# Designing a minibinder for an Alba-like domain protein

The target is the DNA/RNA-binding protein Alba-like domain-containing protein from Ogataea.

Target sequence: MDEAVLKHLQRVPNLEQVVVRKNDGIKEKLDVLLSKCEQTPANIVLMAENEGIQKLLTIVEIMKRKHPTHQQFNKLTYREKSREASGPQDELRLQKPIKMPILYIYLHIGTDDSKTIDMDELKSQLADADWSCQSSSN

Starting binder sequence: QSFARQILIEFYFILKRYLKNHGDLSEELKEEITKFIERVERGDFELDLNILIEAARLRRRIIEEIFN

In silico complex, binder last:
Amino acid sequence: MDEAVLKHLQRVPNLEQVVVRKNDGIKEKLDVLLSKCEQTPANIVLMAENEGIQKLLTIVEIMKRKHPTHQQFNKLTYREKSREASGPQDELRLQKPIKMPILYIYLHIGTDDSKTIDMDELKSQLADADWSCQSSSN
Amino acid sequence: QSFARQILIEFYFILKRYLKNHGDLSEELKEEITKFIERVERGDFELDLNILIEAARLRRRIIEEIFN
């Protein structure tokens, strides 16, 4: 995961990091995630690139169904990749970076009765870093 | 927002395949999947993260009915 993005969450205690890939099994990934939620509050940042994003979204909706007390924050970013020149004809073209989408989702699951996190302050800091709070249950 | 289109197309075909292959889904869920597919075909949506989350919620409900 990008260290600059993780820095936005640096004050979150016990933050679990999970990468979701296109070929991951949904049930297997879900079992890992649910085990991390046995103690609440649970704090999980998930990341997926490109073709893994639909699977990440599906897994997150399943997680939210199993844990009705949650908050979700999303950050969409991208990574640029240079296209490799493949012949003399490519020298005559403007090279355009290929943008690869990257989705980060931070989930706060359960109730923080001990107030280990000031959620209002965290929400403000995340908004300043271009995270958006997902509205509940549409 | 061009990235969202390819992801939406993936969800669209996933949902159509489930609707075709799983006649045992509840009538309520089949109706909601059909309505969503028709919205996508009409282009009656904003192409952003929210439409992708709607699709993911439908996929979650399908998984719950088939595998639970």

Every structure and effect here comes from computer prediction, with nothing measured in a lab.

## F11→H + L49→Y

What do F11→H + L49→Y do to the starting design, our baseline? They are predicted to diminish binding sharply. In the baseline, F11 on helix 1 and L49 on helix 3 both lean on target L57, with L49 also reaching target N74 and L103. Added polarity or bulk may disrupt this largely oily patch, but the variant cannot be placed reliably.

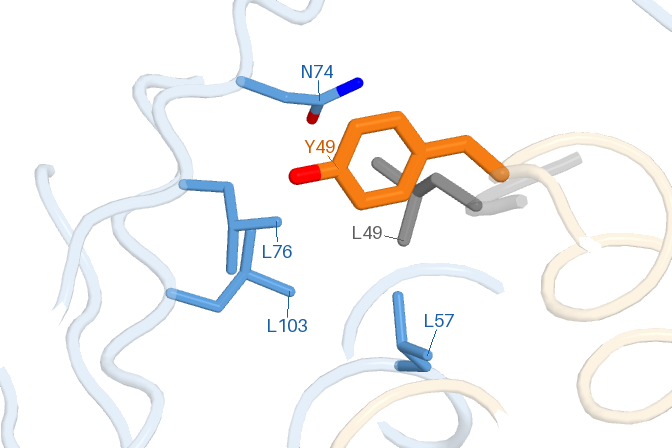
L49→Y overlaid on the baseline pose near target L57, N74, L76 and L103, with the old side chain gray, the new one orange and target residues blue. In every panel, a dashed line is a polar contact in that particular model; the text follows the consensus of the predictions, so the two can differ.

## E10→R + L52→Y

How about E10→R + L52→Y? The variant is predicted to bind far worse. R10 meets target Q54 more fully than glutamate did, and Y52 keeps leucine's contact with target L57. However, binder I7 leaves target Q54 and binder F3 shifts off target L76, suggesting that the larger side chains displace helix 1.

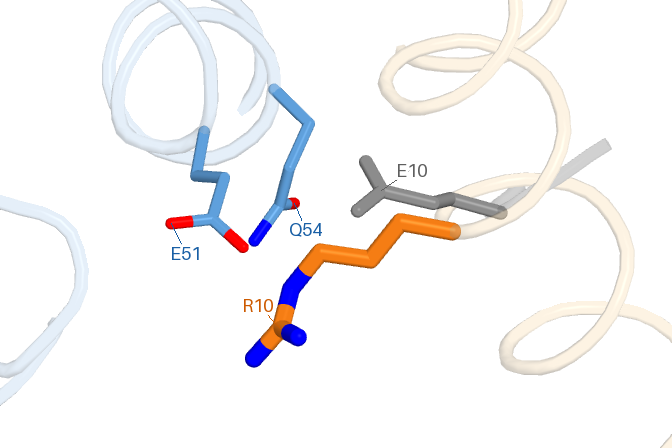
E10→R beside target E51 and Q54.

## E10→Y + E64→A

What follows from E10→Y + E64→A? Predicted affinity decreases steeply, and no dependable pose emerges. Binder E10 only grazed target E51 and Q54, but E64 on helix 3 formed a salt bridge with target R65. Alanine cannot supply that charge, which may explain some of the loss.

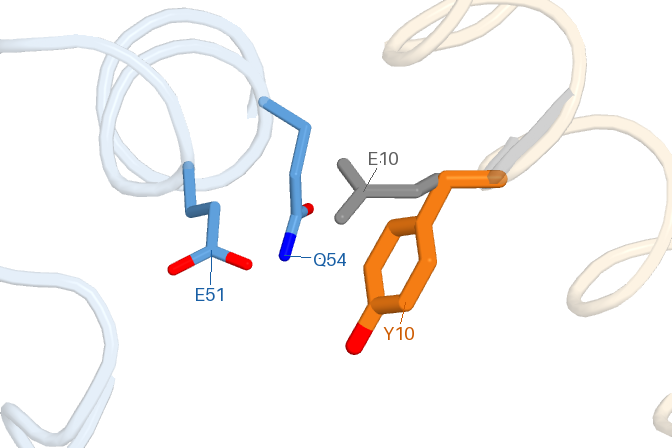
E10→Y overlaid on the baseline pose near target E51 and Q54.

## I14→K + L52→Y

Where does I14→K + L52→Y take us? The pair is predicted to diminish binding greatly. K14 on helix 1 moves closer to target Q54, while binder I7 trades that residue for target P101. Y52 still touches target L57, though its ring may crowd a spot sized for leucine.

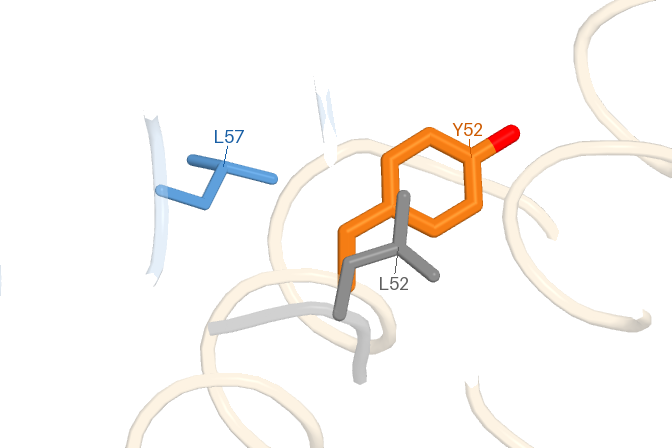
L52→Y beside target L57.

## L52→Y + R57→I + E64→D

What happens with L52→Y + R57→I + E64→D? This design is predicted to bind much worse, and its placement is uncertain. Isoleucine cannot reproduce binder R57's salt bridge to target E61, and the shorter D64 may struggle to reach target R65. Tyrosine at 52 remains another suspect.

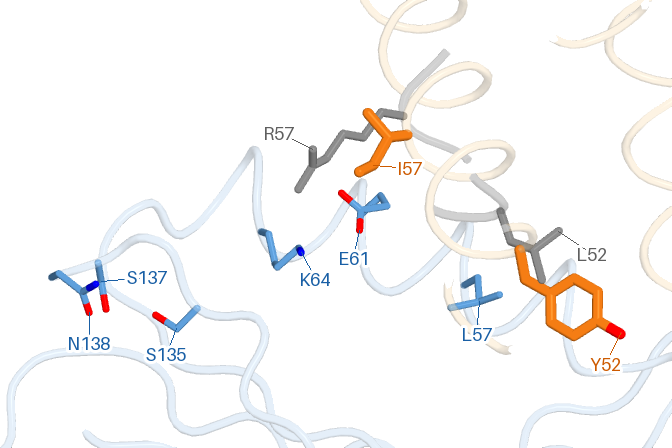
R57→I and L52→Y near target L57, E61 and K64.

## L49→M + R59→Q + E64→L

How does L49→M + R59→Q + E64→L fare? Predicted affinity decreases. Q59 on helix 3 keeps arginine's hydrogen bond to target Q54 and adds one to target T58. But M49 only skims the patch that leucine filled, and L64 gives up the salt bridge to target R65. Those losses probably outweigh the gains.

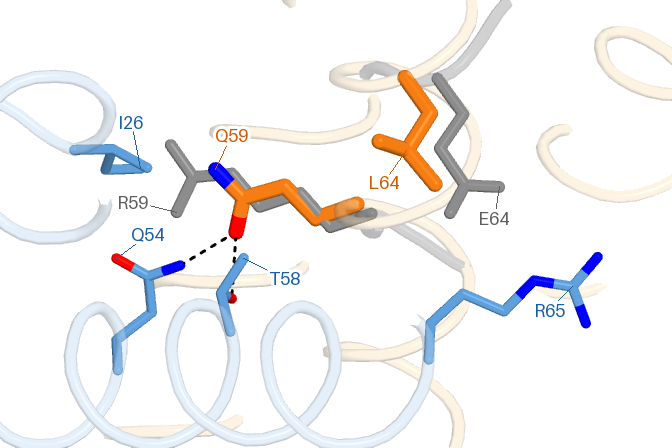
R59→Q and E64→L near target Q54, T58 and R65.

## I53→N + R57→Q + E64→K

And I53→N + R57→Q + E64→K? They are predicted to diminish binding severely, leaving no trustworthy pose. Binder I53, which rested against target Q134, turns polar. Q57 lacks the charge to pair with target E61, and K64 would plausibly repel target R65.

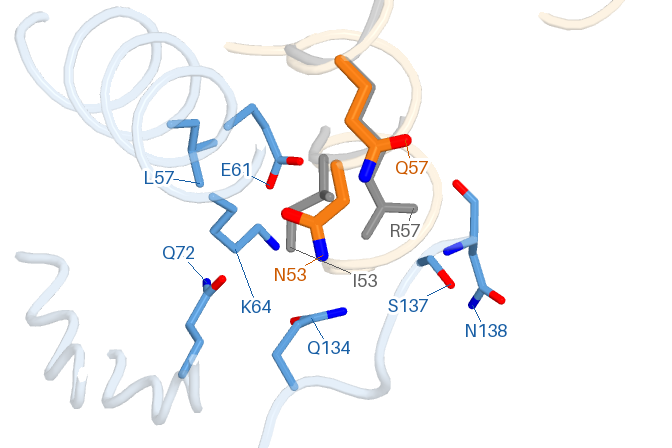
R57→Q and I53→N overlaid on the baseline pose near target E61, K64 and Q134.

## E10→D + N50→H + E64→G

What comes of E10→D + N50→H + E64→G? Predicted affinity decreases markedly. D10 stays marginal, H50 loses asparagine's faint touch on target Q134, and G64 abandons target R65. Binder L49 also slips off target L57. Glycine may loosen helix 3 besides removing a salt bridge.

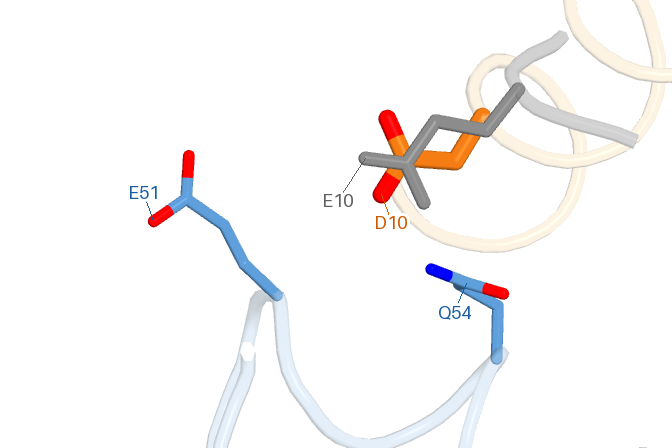
E10→D beside target E51 and Q54.

## F3→M + F11→L + R59→W

What do we get from F3→M + F11→L + R59→W? The variant is predicted to bind far worse. Gone are the rings that met target L76 and P101 (F3) and target Q54 and L57 (F11), while bulky tryptophan takes over a hydrogen-bonding position. Without a credible pose, the cause stays open.

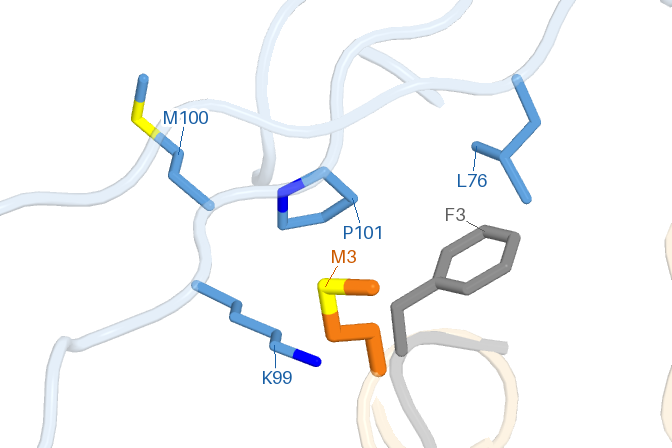
F3→M overlaid on the baseline pose near target L76 and P101.

## A4→L

What does A4→L do alone? It is predicted to boost binding and becomes the baseline. Alanine made no lasting contact, whereas leucine reaches from helix 1 to target L76, probably burying more hydrophobic surface. Binder R57 and R59 also gain hydrogen bonds to target S137 and T58, respectively.

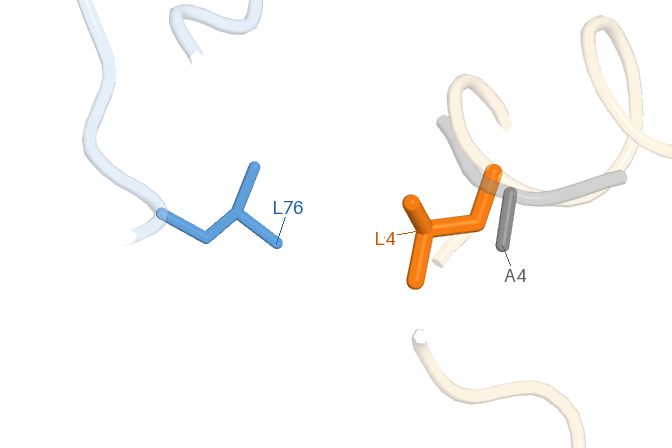
A4→L beside target L76.

## F3→Y + R60→A

What is the effect of F3→Y + R60→A? Predicted affinity increases, and both edits join the baseline. Binder R60 on helix 3 sat close to the positive target R65. Alanine removes that pairing while still touching target E61 and I62, and binder I63 settles against target I62. Y3 keeps target P101, though both it and L4 lose target L76. Relieved repulsion is a plausible but unisolated cause, especially as binder R61 now approaches target R65.

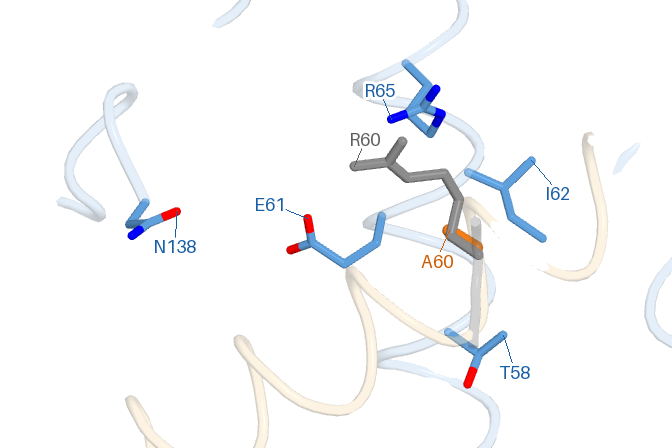
R60→A near target E61, I62 and R65.

## E10→T + F11→K

How does the baseline take E10→T + F11→K? The edits are predicted to diminish binding greatly. T10 drops out of the interface, and K11 exchanges target L57 for a hydrogen bond to target T58. Binder R59 loses its hydrogen bonds and binder L52 leaves target L57, so the lysine may be disturbing its neighbours.

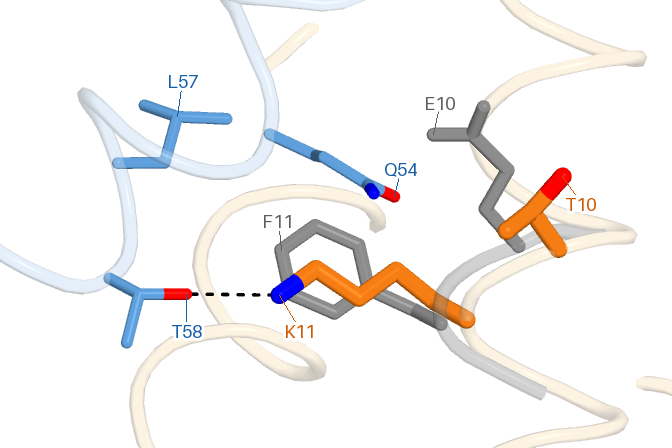
F11→K and E10→T near target Q54, L57 and T58.

## V40→I + D44→Q

What about V40→I + D44→Q? Predicted affinity is essentially unchanged, so the baseline stays. These binder positions, in helix 2 and a loop, make no sustained target contact before or after, although binder L4 regains target L76.

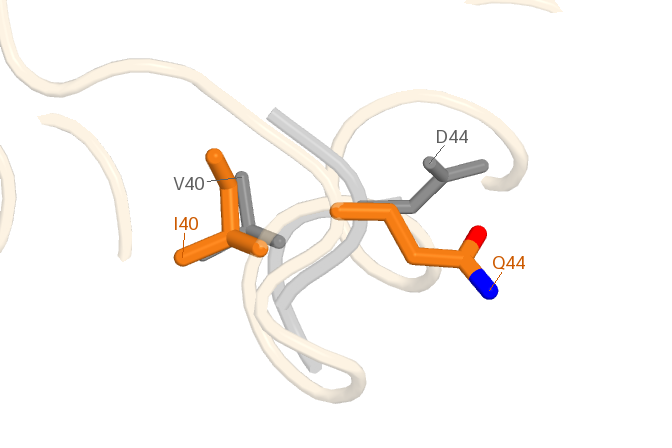
V40→I and D44→Q, with no target residue close enough to draw.

## Q1→D + Q6→P + R59→E

Where do Q1→D + Q6→P + R59→E lead? The design is predicted to bind better and becomes the baseline. D1 and P6, near the binder's N-terminus, stay clear of the target. E59 hydrogen-bonds to target Q54 and T58, as arginine did, and binder L4 returns to target L76. The contacts do not clearly explain the gain, but position 59 evidently need not be positive.

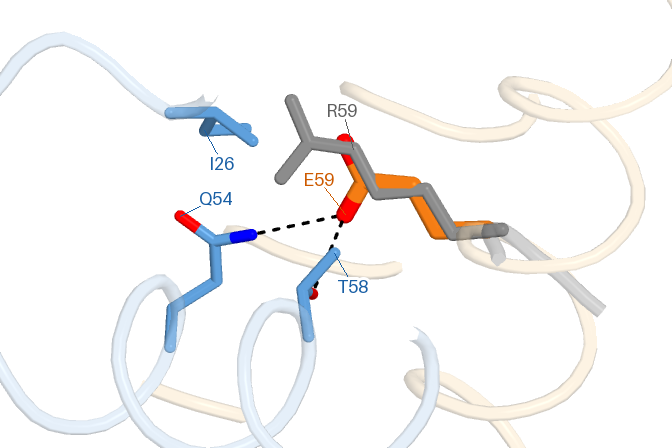
R59→E near target I26, Q54 and T58.

## Y3→W + R61→E

What changes with Y3→W + R61→E? The variant is predicted to bind about as well, and neither edit is kept. W3 extends tyrosine's reach from target K99 and P101 to target L76, T77 and Y78. Binder E61 replaces a like charge beside target R65. Losing binder R57's hydrogen bond to the backbone of target S135 may offset these gains.

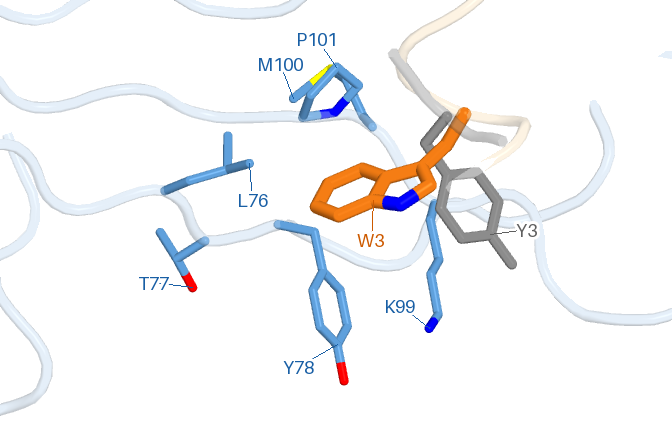
Y3→W near target L76, Y78, K99 and P101.

## F11→S

How does F11→S perform by itself? Predicted affinity holds steady, and the baseline stands. Serine leaves target L57 and only brushes target Q54, while binder D1 and Y3 pick up target Y78, perhaps compensating. The ring is dispensable here, so its removal alone may not explain the earlier losses involving position 11.

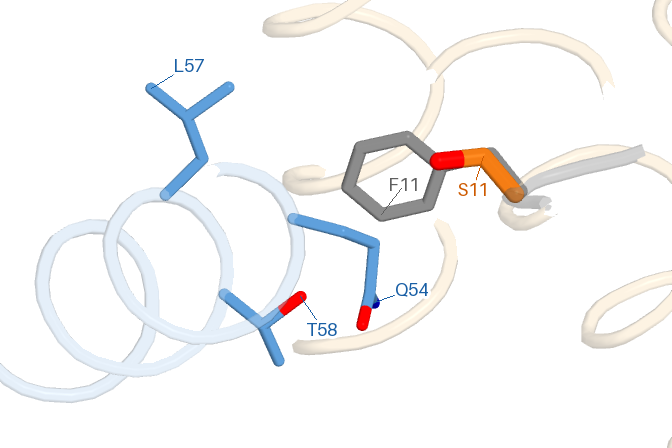
F11→S near target Q54, L57 and T58.

## D1→Q + E10→I + I63→L

What results from D1→Q + E10→I + I63→L? Predicted affinity hardly moves, and the baseline is retained. Q1 grazes target L76, and I10 adds target E51 to glutamate's contact with target Q54. L63 sits more loosely against target I62, so small gains and losses may cancel.

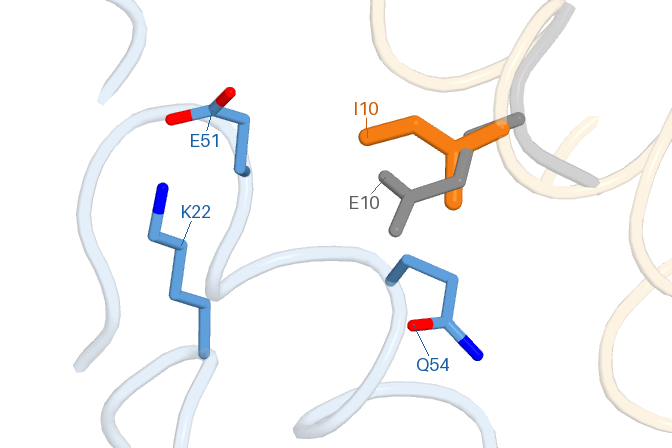
E10→I near target K22, E51 and Q54.

## I63→L

What does I63→L do on its own? The design is predicted to bind about the same, and isoleucine stays. Leucine swaps a firm contact with target I62 for glancing ones with target I26, T58 and I62. Either hydrophobic shape seems acceptable at this end of helix 3.

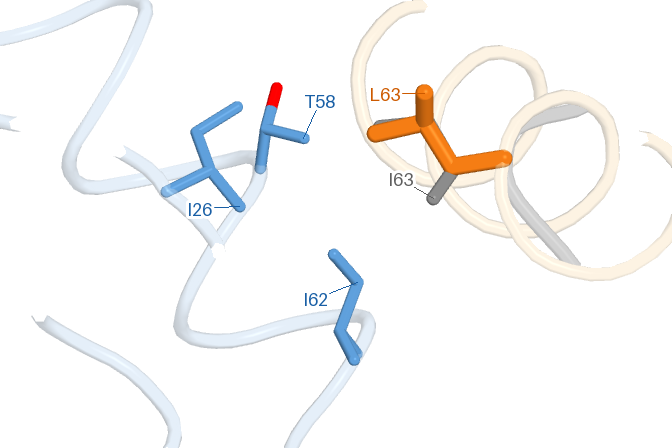
I63→L near target I26, T58 and I62.

## What this target wants from a binder

The best design carries Q1→D + F3→Y + A4→L + Q6→P + R59→E + R60→A. It is predicted to bind far better than the start, with a confidently modelled interface.

Final binder sequence: DSYLRPILIEFYFILKRYLKNHGDLSEELKEEITKFIERVERGDFELDLNILIEAARLEARIIEEIFN

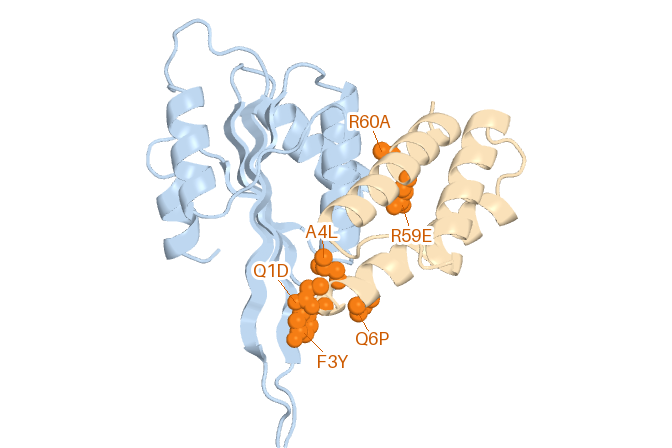
The final complex, with the target pale blue, the binder pale orange and side chains that differ from the start as orange spheres.

On helix 1, the predictions favor an aromatic residue at 3 against target K99 and P101, and leucine at 4 against target L76, the only gain traced to a single edit. Binder I7, E10, F11 and I14 surround target Q54, though 10 tolerates isoleucine and 11 tolerates serine.

On helix 3, they favor compact hydrophobic residues, L49, L52 and A56, around target L57, with binder I53 against target Q134. Binder R57 and E64 supply opposite charges for target E61 and R65. Position 59 suits a hydrogen-bonding partner for target Q54 and T58, 60 a small neutral residue, and 63 isoleucine or leucine.

The predictions argue against tyrosine at 52, lysine at 11, and replacing L49, R57 or E64. Each accompanied lower predicted affinity whenever tried, but always alongside other edits, so these cautions remain inferences.